Mutating a nanobody against a PilT domain protein

A histidine on a helix of the target, a PilT domain protein from Granulicella tundricola, offers a binder both a flat ring to lean on and nitrogens for hydrogen bonding. Nearby lie a loop bearing leucines and a proline, and further helices with aromatic and charged side chains. All structures and outcomes described here are model predictions, and none comes from an experiment.

Target sequence: MDLLLDSHPMLWSMYEPERLSPSVASLIFDRTNRLFASLGSIMDISHKAAFHKLPLVGSNVYKLLEQLRKYDCTILPITQPDVLAATALPLIHGDPFDRLYIAQAQRHRLTILTKDEHMKKYDVQTIW

Starting nanobody sequence: EVQLVESGGGLVQAGGSLRLSCVASGITIGNAIMAWYRQPPGNERDWVATILGTKTDYADSVKGRFTVSRDNAKNTLYLQMNSLEPEDTATYYCWDFDDDIWGQGTLVTVSS

The predicted pose of the binder on its target:
Amino acid sequence: MDLLLDSHPMLWSMYEPERLSPSVASLIFDRTNRLFASLGSIMDISHKAAFHKLPLVGSNVYKLLEQLRKYDCTILPITQPDVLAATALPLIHGDPFDRLYIAQAQRHRLTILTKDEHMKKYDVQTIW
Amino acid sequence: EVQLVESGGGLVQAGGSLRLSCVASGITIGNAIMAWYRQPPGNERDWVATILGTKTDYADSVKGRFTVSRDNAKNTLYLQMNSLEPEDTATYYCWDFDDDIWGQGTLVTVSS
């Protein structure tokens, strides 16, 4: 299964991996699954954490990237087709980074690992 | 539209306790990364506590005295403040990480 990590499972795997539910842990640690993360999500996390001085959330981009590499996670770059696809999405989410990674999930045929029920309003697959 | 409304502030004597509430609408608080901040009079806004999943984290100045929690049925975030000191006097804000939205704040005044 090709999984795109939402910000929450990304942060939880970094800060609270021992407390992941058995179902989420089995998805992340099953080596038959391919894990993906959007560079847009990484930027959003690091910007918010730095701007608001939030020590728990990954304000150190290098540490976040290091943990993603340990999971053999592919970091998706932001491409022009991604940006154009994001502009065409229904206006359900206001956050441009959310819209960007939804567009990337569609274009790369990824299943989003997320609890966010609003994702069901888009033409994407989700799991949790 | 996401809205956060804090309440529970007031005047309390040193050593006392207060519980602050932050009622959320437009988000499901159980799925959110939430935090409490405070702004002492004439000072910058300082981080107090964060809740992410089951994990909580606290500023050193409040550790052991303050507890963050949530009630998913009421869609409400709490800050239980015990052993209050005059230095805890501030306007307290809740904050939603995903939407970068603040509440309006609730004033806590701790008298000596």

Residues are numbered sequentially along each chain, not by an antibody scheme. That histidine is the target's His52, and the nanobody surrounds it with framework residues Tyr37 and Trp102 and CDR3 residues Trp95 and Asp100. CDR2 lies along the target's Trp12, Tyr15 and Glu16. Every mutation is in the nanobody, and each variant is built on and compared with the running best, initially the starting design.

The first variant combines Ile33Arg in CDR1 with Asp98Trp in CDR3, and predicted affinity falls sharply. Ile33 originally grazes the target's Leu11 and Val57, while Asp98 hydrogen bonds to its His8 and, through the backbone, its Lys48. The variant cannot be placed reliably. A charge beside hydrophobic residues or a bulky ring replacing a polar contact could each be responsible.

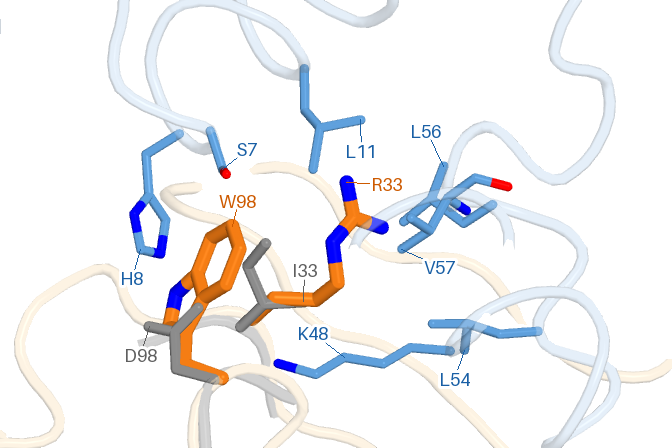
Asp98Trp and Ile33Arg laid onto the earlier pose near the target's His8, Leu11 and Lys48, with old side chains gray, new ones orange and target residues blue. Each close-up shows one of several predicted models, with close polar atoms joined by dashes; only those that persist from model to model count as bonds in the text.

Phe97Asn, in CDR3, is predicted to be strongly deleterious. The phenylalanine rests against the target's Ile45, Lys48, Leu54 and Val57, and its backbone bonds to Lys48. With asparagine, no dependable binding pose emerges. A small polar amide is probably a poor filling for this largely hydrophobic pocket.

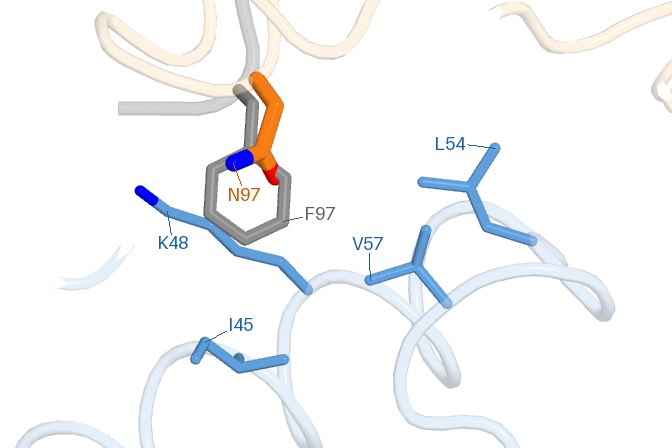
Phe97Asn among the target's Ile45, Lys48, Leu54 and Val57.

Together, the CDR2 mutations Leu52His and Lys55Glu underperform in silico. In the running best, Leu52 touches the target's Trp12, and Lys55 lies along its Tyr15 and Leu56 with a backbone bond to its Glu16. The new pose is uncertain, but histidine is more polar than leucine, and the added glutamate might repel Glu16.

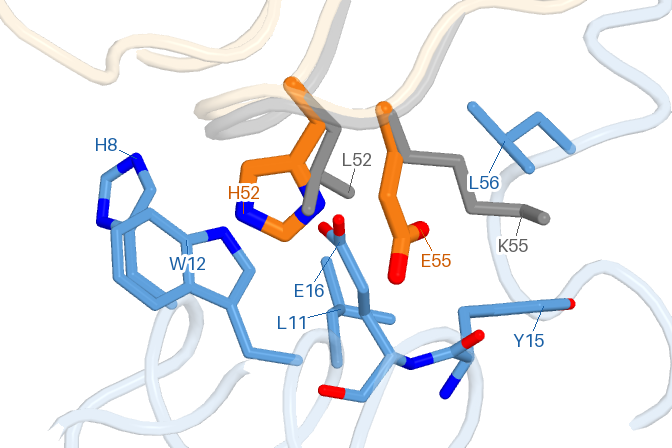
Leu52His and Lys55Glu laid onto the earlier pose near the target's Trp12, Tyr15, Glu16 and Leu56.

Pairing Ile33Lys with Leu52Gln brings a large drop in predicted affinity. Both mutations put polar groups where hydrocarbon meets the target, at its Leu11 and Val57 and at its Trp12 respectively. Shedding water from such groups is costly, a plausible explanation, although there is no trustworthy pose to inspect.

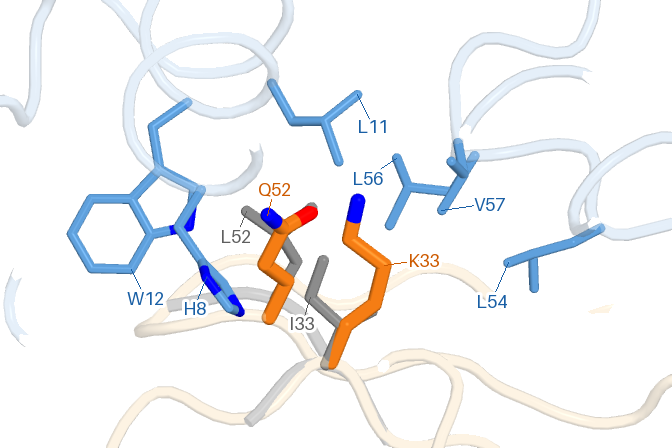
Leu52Gln and Ile33Lys laid onto the earlier pose near the target's Leu11, Trp12 and Val57.

Thr50Ile with Thr54Arg, both in CDR2, is predicted to be neutral. Ile50 keeps the threonine's contact with the target's Leu56 but loses its Leu54. Arg54 replaces a side-chain hydrogen bond to the target's Glu16 with a backbone bond, and forms salt bridges to Glu16 and Glu18. Exposed salt bridges often add little because water competes for the charges, or the mutations may offset each other. The starting design remains the running best.

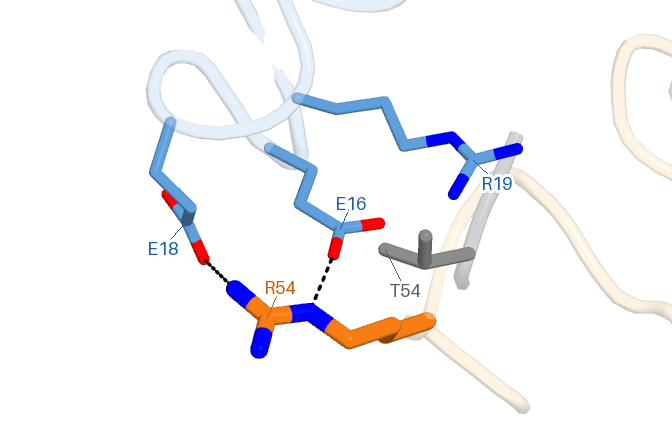
Thr54Arg beside the target's Glu16, Glu18 and Arg19.

Predicted affinity falls with Phe97Met and Asp100Ser. These remove the ring from the pocket by the target's Ile45 and Leu54, and the carboxylate that bonds to its His52. No reliable pose results. Flexible methionine may fill the pocket less well, and serine may be too short for the histidine.

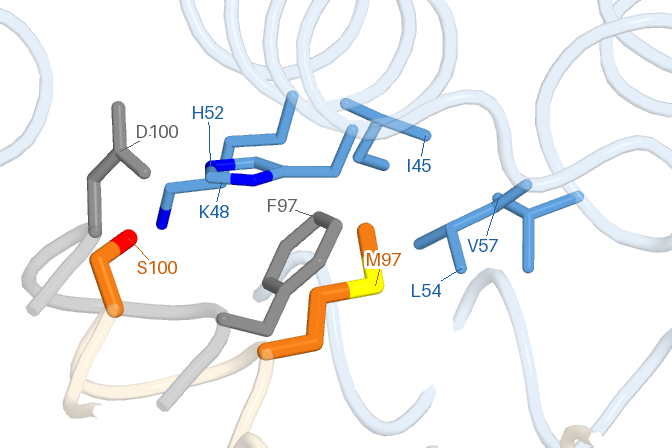
Phe97Met and Asp100Ser near the target's Ile45, Lys48, His52 and Leu54.

Asn31Arg in CDR1 with Lys55Trp in CDR2 outperforms the running best in silico and takes its place. Arg31 retains a backbone bond to the target's His8 but brings positive charge near its Lys115. Trp55 meets the target's Tyr15 and Leu56 as lysine did, without the backbone bond to Glu16, while the nanobody's Thr50 and Asp57 lose their contacts. The broad indole may suit that hydrophobic surface, though this variant cannot apportion credit.

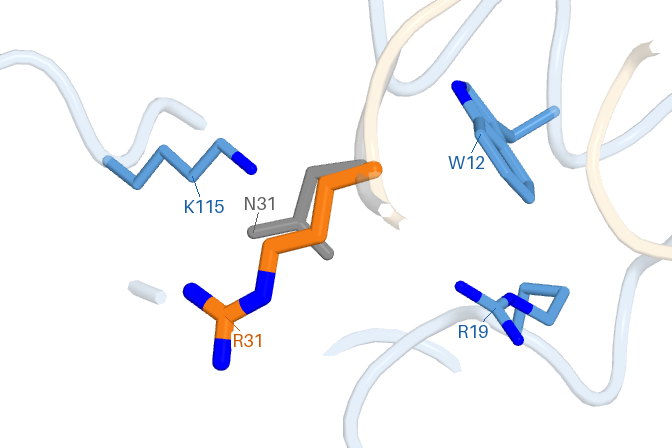
Asn31Arg near the target's Trp12, Arg19 and Lys115, with the old binder laid onto the new pose.

The CDR2 pair Gly53Ala and Thr54Asn is predicted to be deleterious. Alanine turns a glancing contact with the target's Trp12 into a firmer one. Asn54, however, gives up the threonine's hydrogen bonds and packing with the target's Glu16 and only brushes its Arg19. That loss may outweigh anything the added methyl provides.

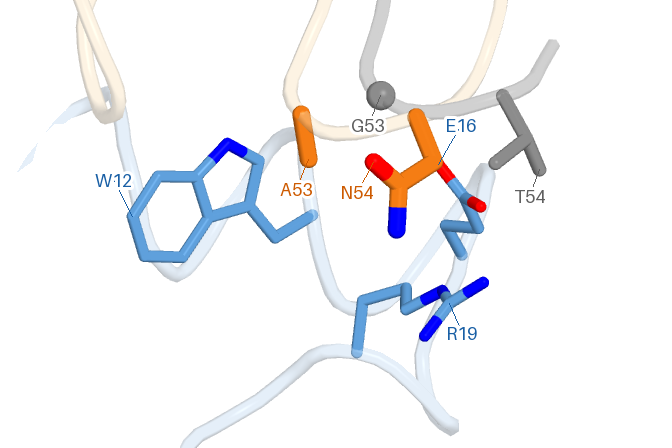
Gly53Ala and Thr54Asn beside the target's Trp12, Glu16 and Arg19.

With Gly53Leu alone, predicted affinity rises, and the mutation is carried forward. Where glycine scarcely reaches the target, leucine nestles against its Trp12, Glu16 and Arg19 and makes a backbone bond to Glu16. The nanobody's Trp55 also gains packing and a backbone bond there, although its Arg31 lets go of the target's His8. Leucine appears to fill vacant space and help seat CDR2.

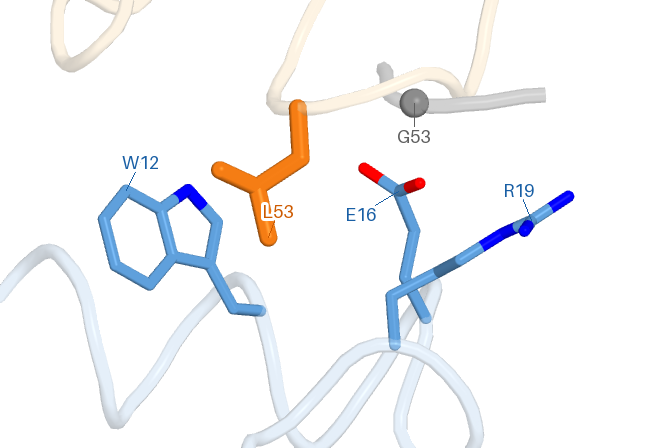
Gly53Leu beside the target's Trp12, Glu16 and Arg19.

Phe97Tyr plus Asp100Leu underperforms by a wide margin in silico. Tyrosine adds a hydroxyl to a ring now enclosed by the target's Leu11, Ile45, Lys48 and Leu54, and leucine cannot reproduce the aspartate's hydrogen bond to its His52. The pose becomes uncertain, and either mutation could be the cause.

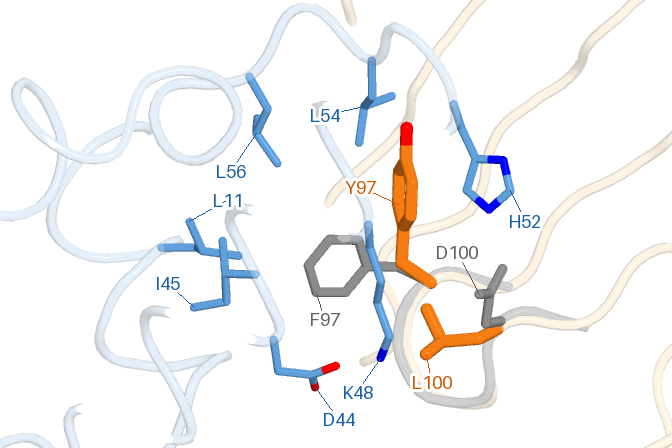
Phe97Tyr and Asp100Leu laid onto the earlier pose near the target's Leu11, Ile45, Lys48, His52 and Leu54.

In CDR1, Thr28Asp with the reversion Arg31Asn is predicted to be beneficial, giving a new running best. Arg31 only leans on the target's Lys115, whereas asparagine also hydrogen bonds to it and avoids pairing like charges. Position 28 has no persistent target contact before or after, so contacts cannot explain any contribution it makes.

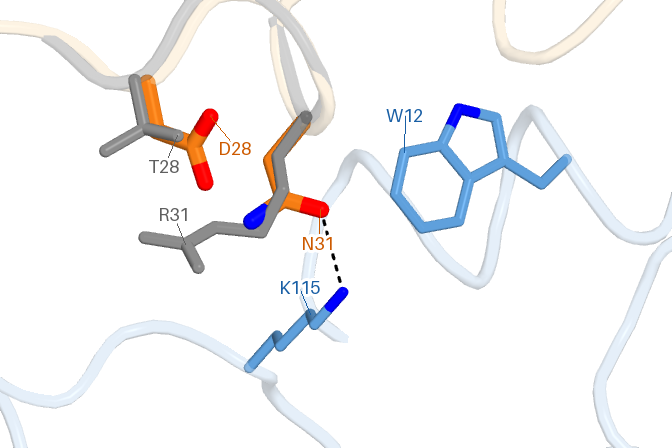
Arg31Asn and Thr28Asp, shown with the target's Trp12 and Lys115.

Leu52Gly lowers predicted affinity steeply. The leucine, by now resting on the target's Tyr15, gives way to a residue with no lasting contact. The nanobody's Ile33 also loses the target's His8, and its Trp55 loses the backbone bond to Glu16. These wider effects suggest that the leucine supports neighboring parts of the interface.

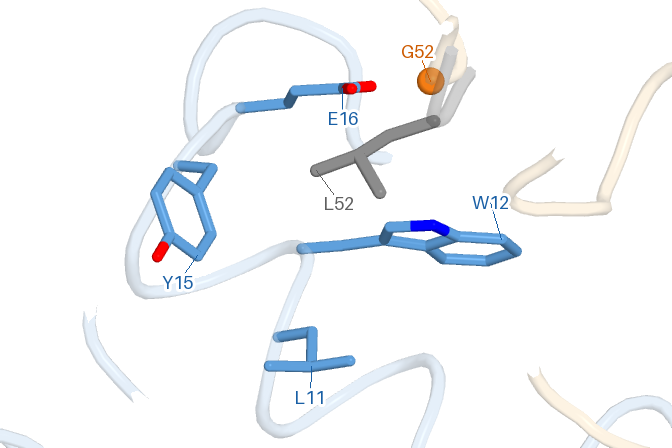
Leu52Gly near the target's Leu11, Trp12, Tyr15 and Glu16.

Leu53Gly combined with Trp55Glu is predicted to be highly deleterious. Glycine again just skims the target's Trp12 and Glu16, and Glu55 keeps its Leu56 but loses Tyr15 and Glu16. The nanobody's Asn31 trades the target's Lys115 for a backbone bond to Trp12. Some new contacts with Leu56 appear, but seemingly cannot replace the lost hydrophobic bulk.

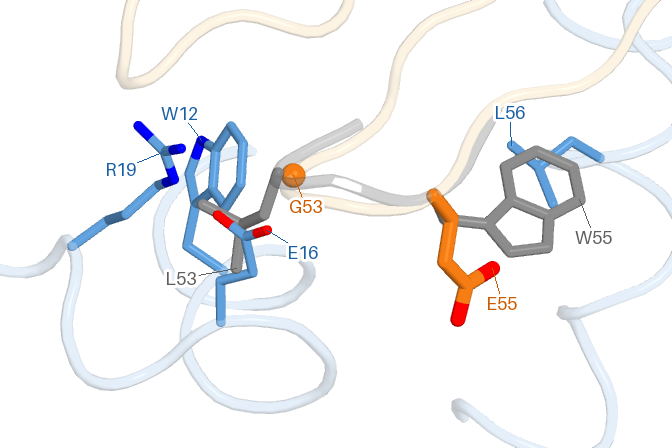
Trp55Glu and Leu53Gly near the target's Trp12, Glu16, Arg19 and Leu56, with the old binder laid onto the new pose.

On its own, Asp100Phe greatly underperforms in silico. Aspartate both touches and hydrogen bonds to the target's His52, while phenylalanine finds no stable partner. The backbone bonds from the nanobody's Phe97 and Asp98 to the target's Lys48 also vanish, as does the bond from Asn31 to the target's Lys115. The aspartate may help hold CDR3 in position.

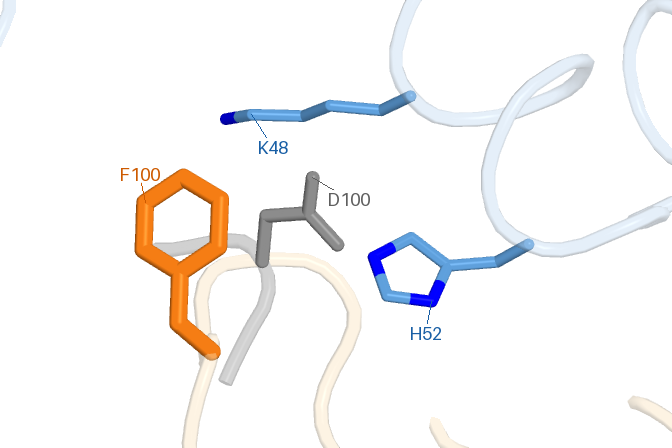
Asp100Phe near the target's Lys48 and His52.

For Asp100Tyr, the fall in predicted affinity is large. Tyrosine lies against the target's Lys48 and abandons its His52, despite having a hydroxyl capable of hydrogen bonding. The histidine seems to favor a compact, acidic partner here.

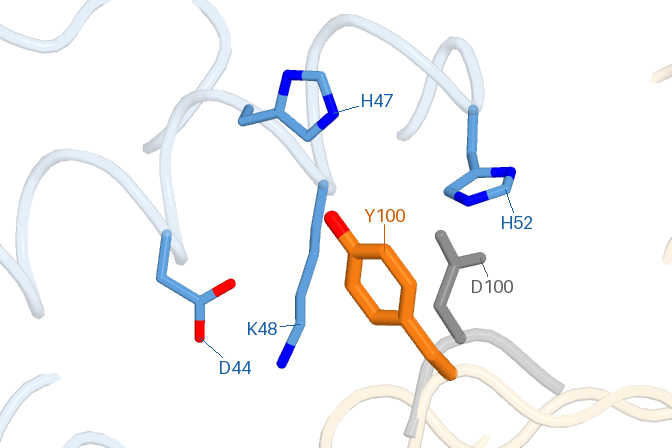
Asp100Tyr near the target's Asp44, His47, Lys48 and His52.

Trp55Asn in CDR2 with Trp95Tyr in CDR3 is predicted to be severely deleterious. Asn55 keeps only the backbone bond to the target's Glu16, losing the packing against Tyr15, Glu16 and Leu56. Tyr95 stays on the target's His52 and gains a hydrogen bond to it, but no longer reaches its Leu54. The nanobody's Asn31 also loses its bond to the target's Lys115. The new hydrogen bond probably cannot repay the lost ring surface.

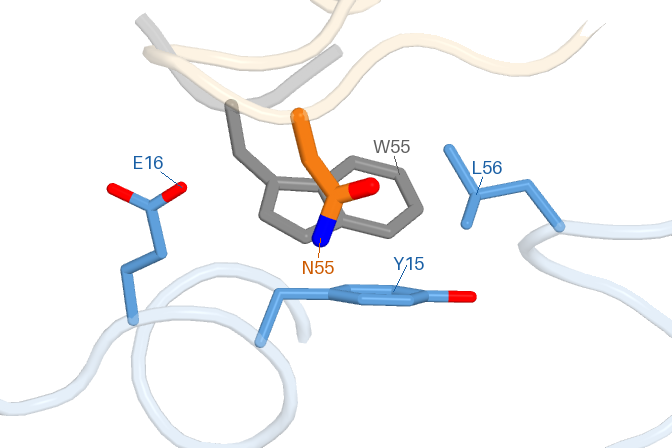
Trp55Asn beside the target's Tyr15, Glu16 and Leu56.

The best design overall carries Thr28Asp, Gly53Leu and Lys55Trp, with Asn31 restored. It far outperforms the starting nanobody in silico, although confidence in its modelled interface is only moderate.

Final nanobody sequence: EVQLVESGGGLVQAGGSLRLSCVASGIDIGNAIMAWYRQPPGNERDWVATILLTWTDYADSVKGRFTVSRDNAKNTLYLQMNSLEPEDTATYYCWDFDDDIWGQGTLVTVSS

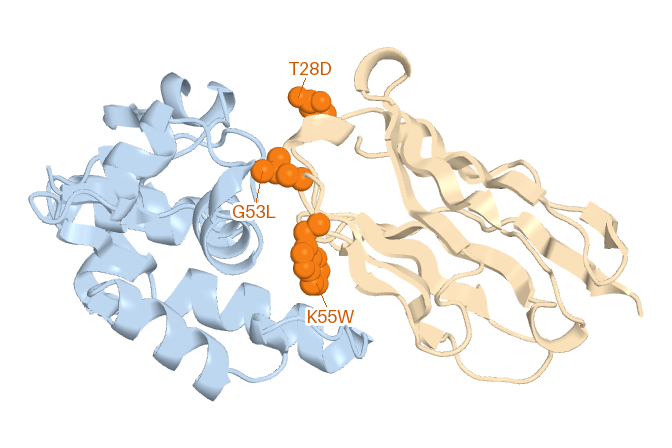
The whole final complex, with the target pale blue, the nanobody pale orange and side chains that differ from the start as orange spheres.

The predictions favor a binder that holds the target's His52 with Asp100 and surrounds it with the aromatic Tyr37, Trp95 and Trp102, while Phe97 fills the pocket formed by the target's Leu11, Ile45, Lys48 and Leu54. In CDR2 they favor hydrophobic bulk: Leu52 on the target's Tyr15, Leu53 against its Trp12, Glu16 and Arg19, and Trp55 across its Tyr15 and Leu56. Polar contacts complete the interface, from Asn31, Thr54 and Asp98 to the target's Lys115, Glu16 and His8 respectively.

The clearest things to avoid, each tested alone, are a small polar residue at nanobody position 97, glycine at 52 or 53, and an aromatic ring at 100. Paired mutations also caution, less directly, against positive charge at 31 or 33, polar residues at 52, and smaller polar or acidic replacements for Trp55.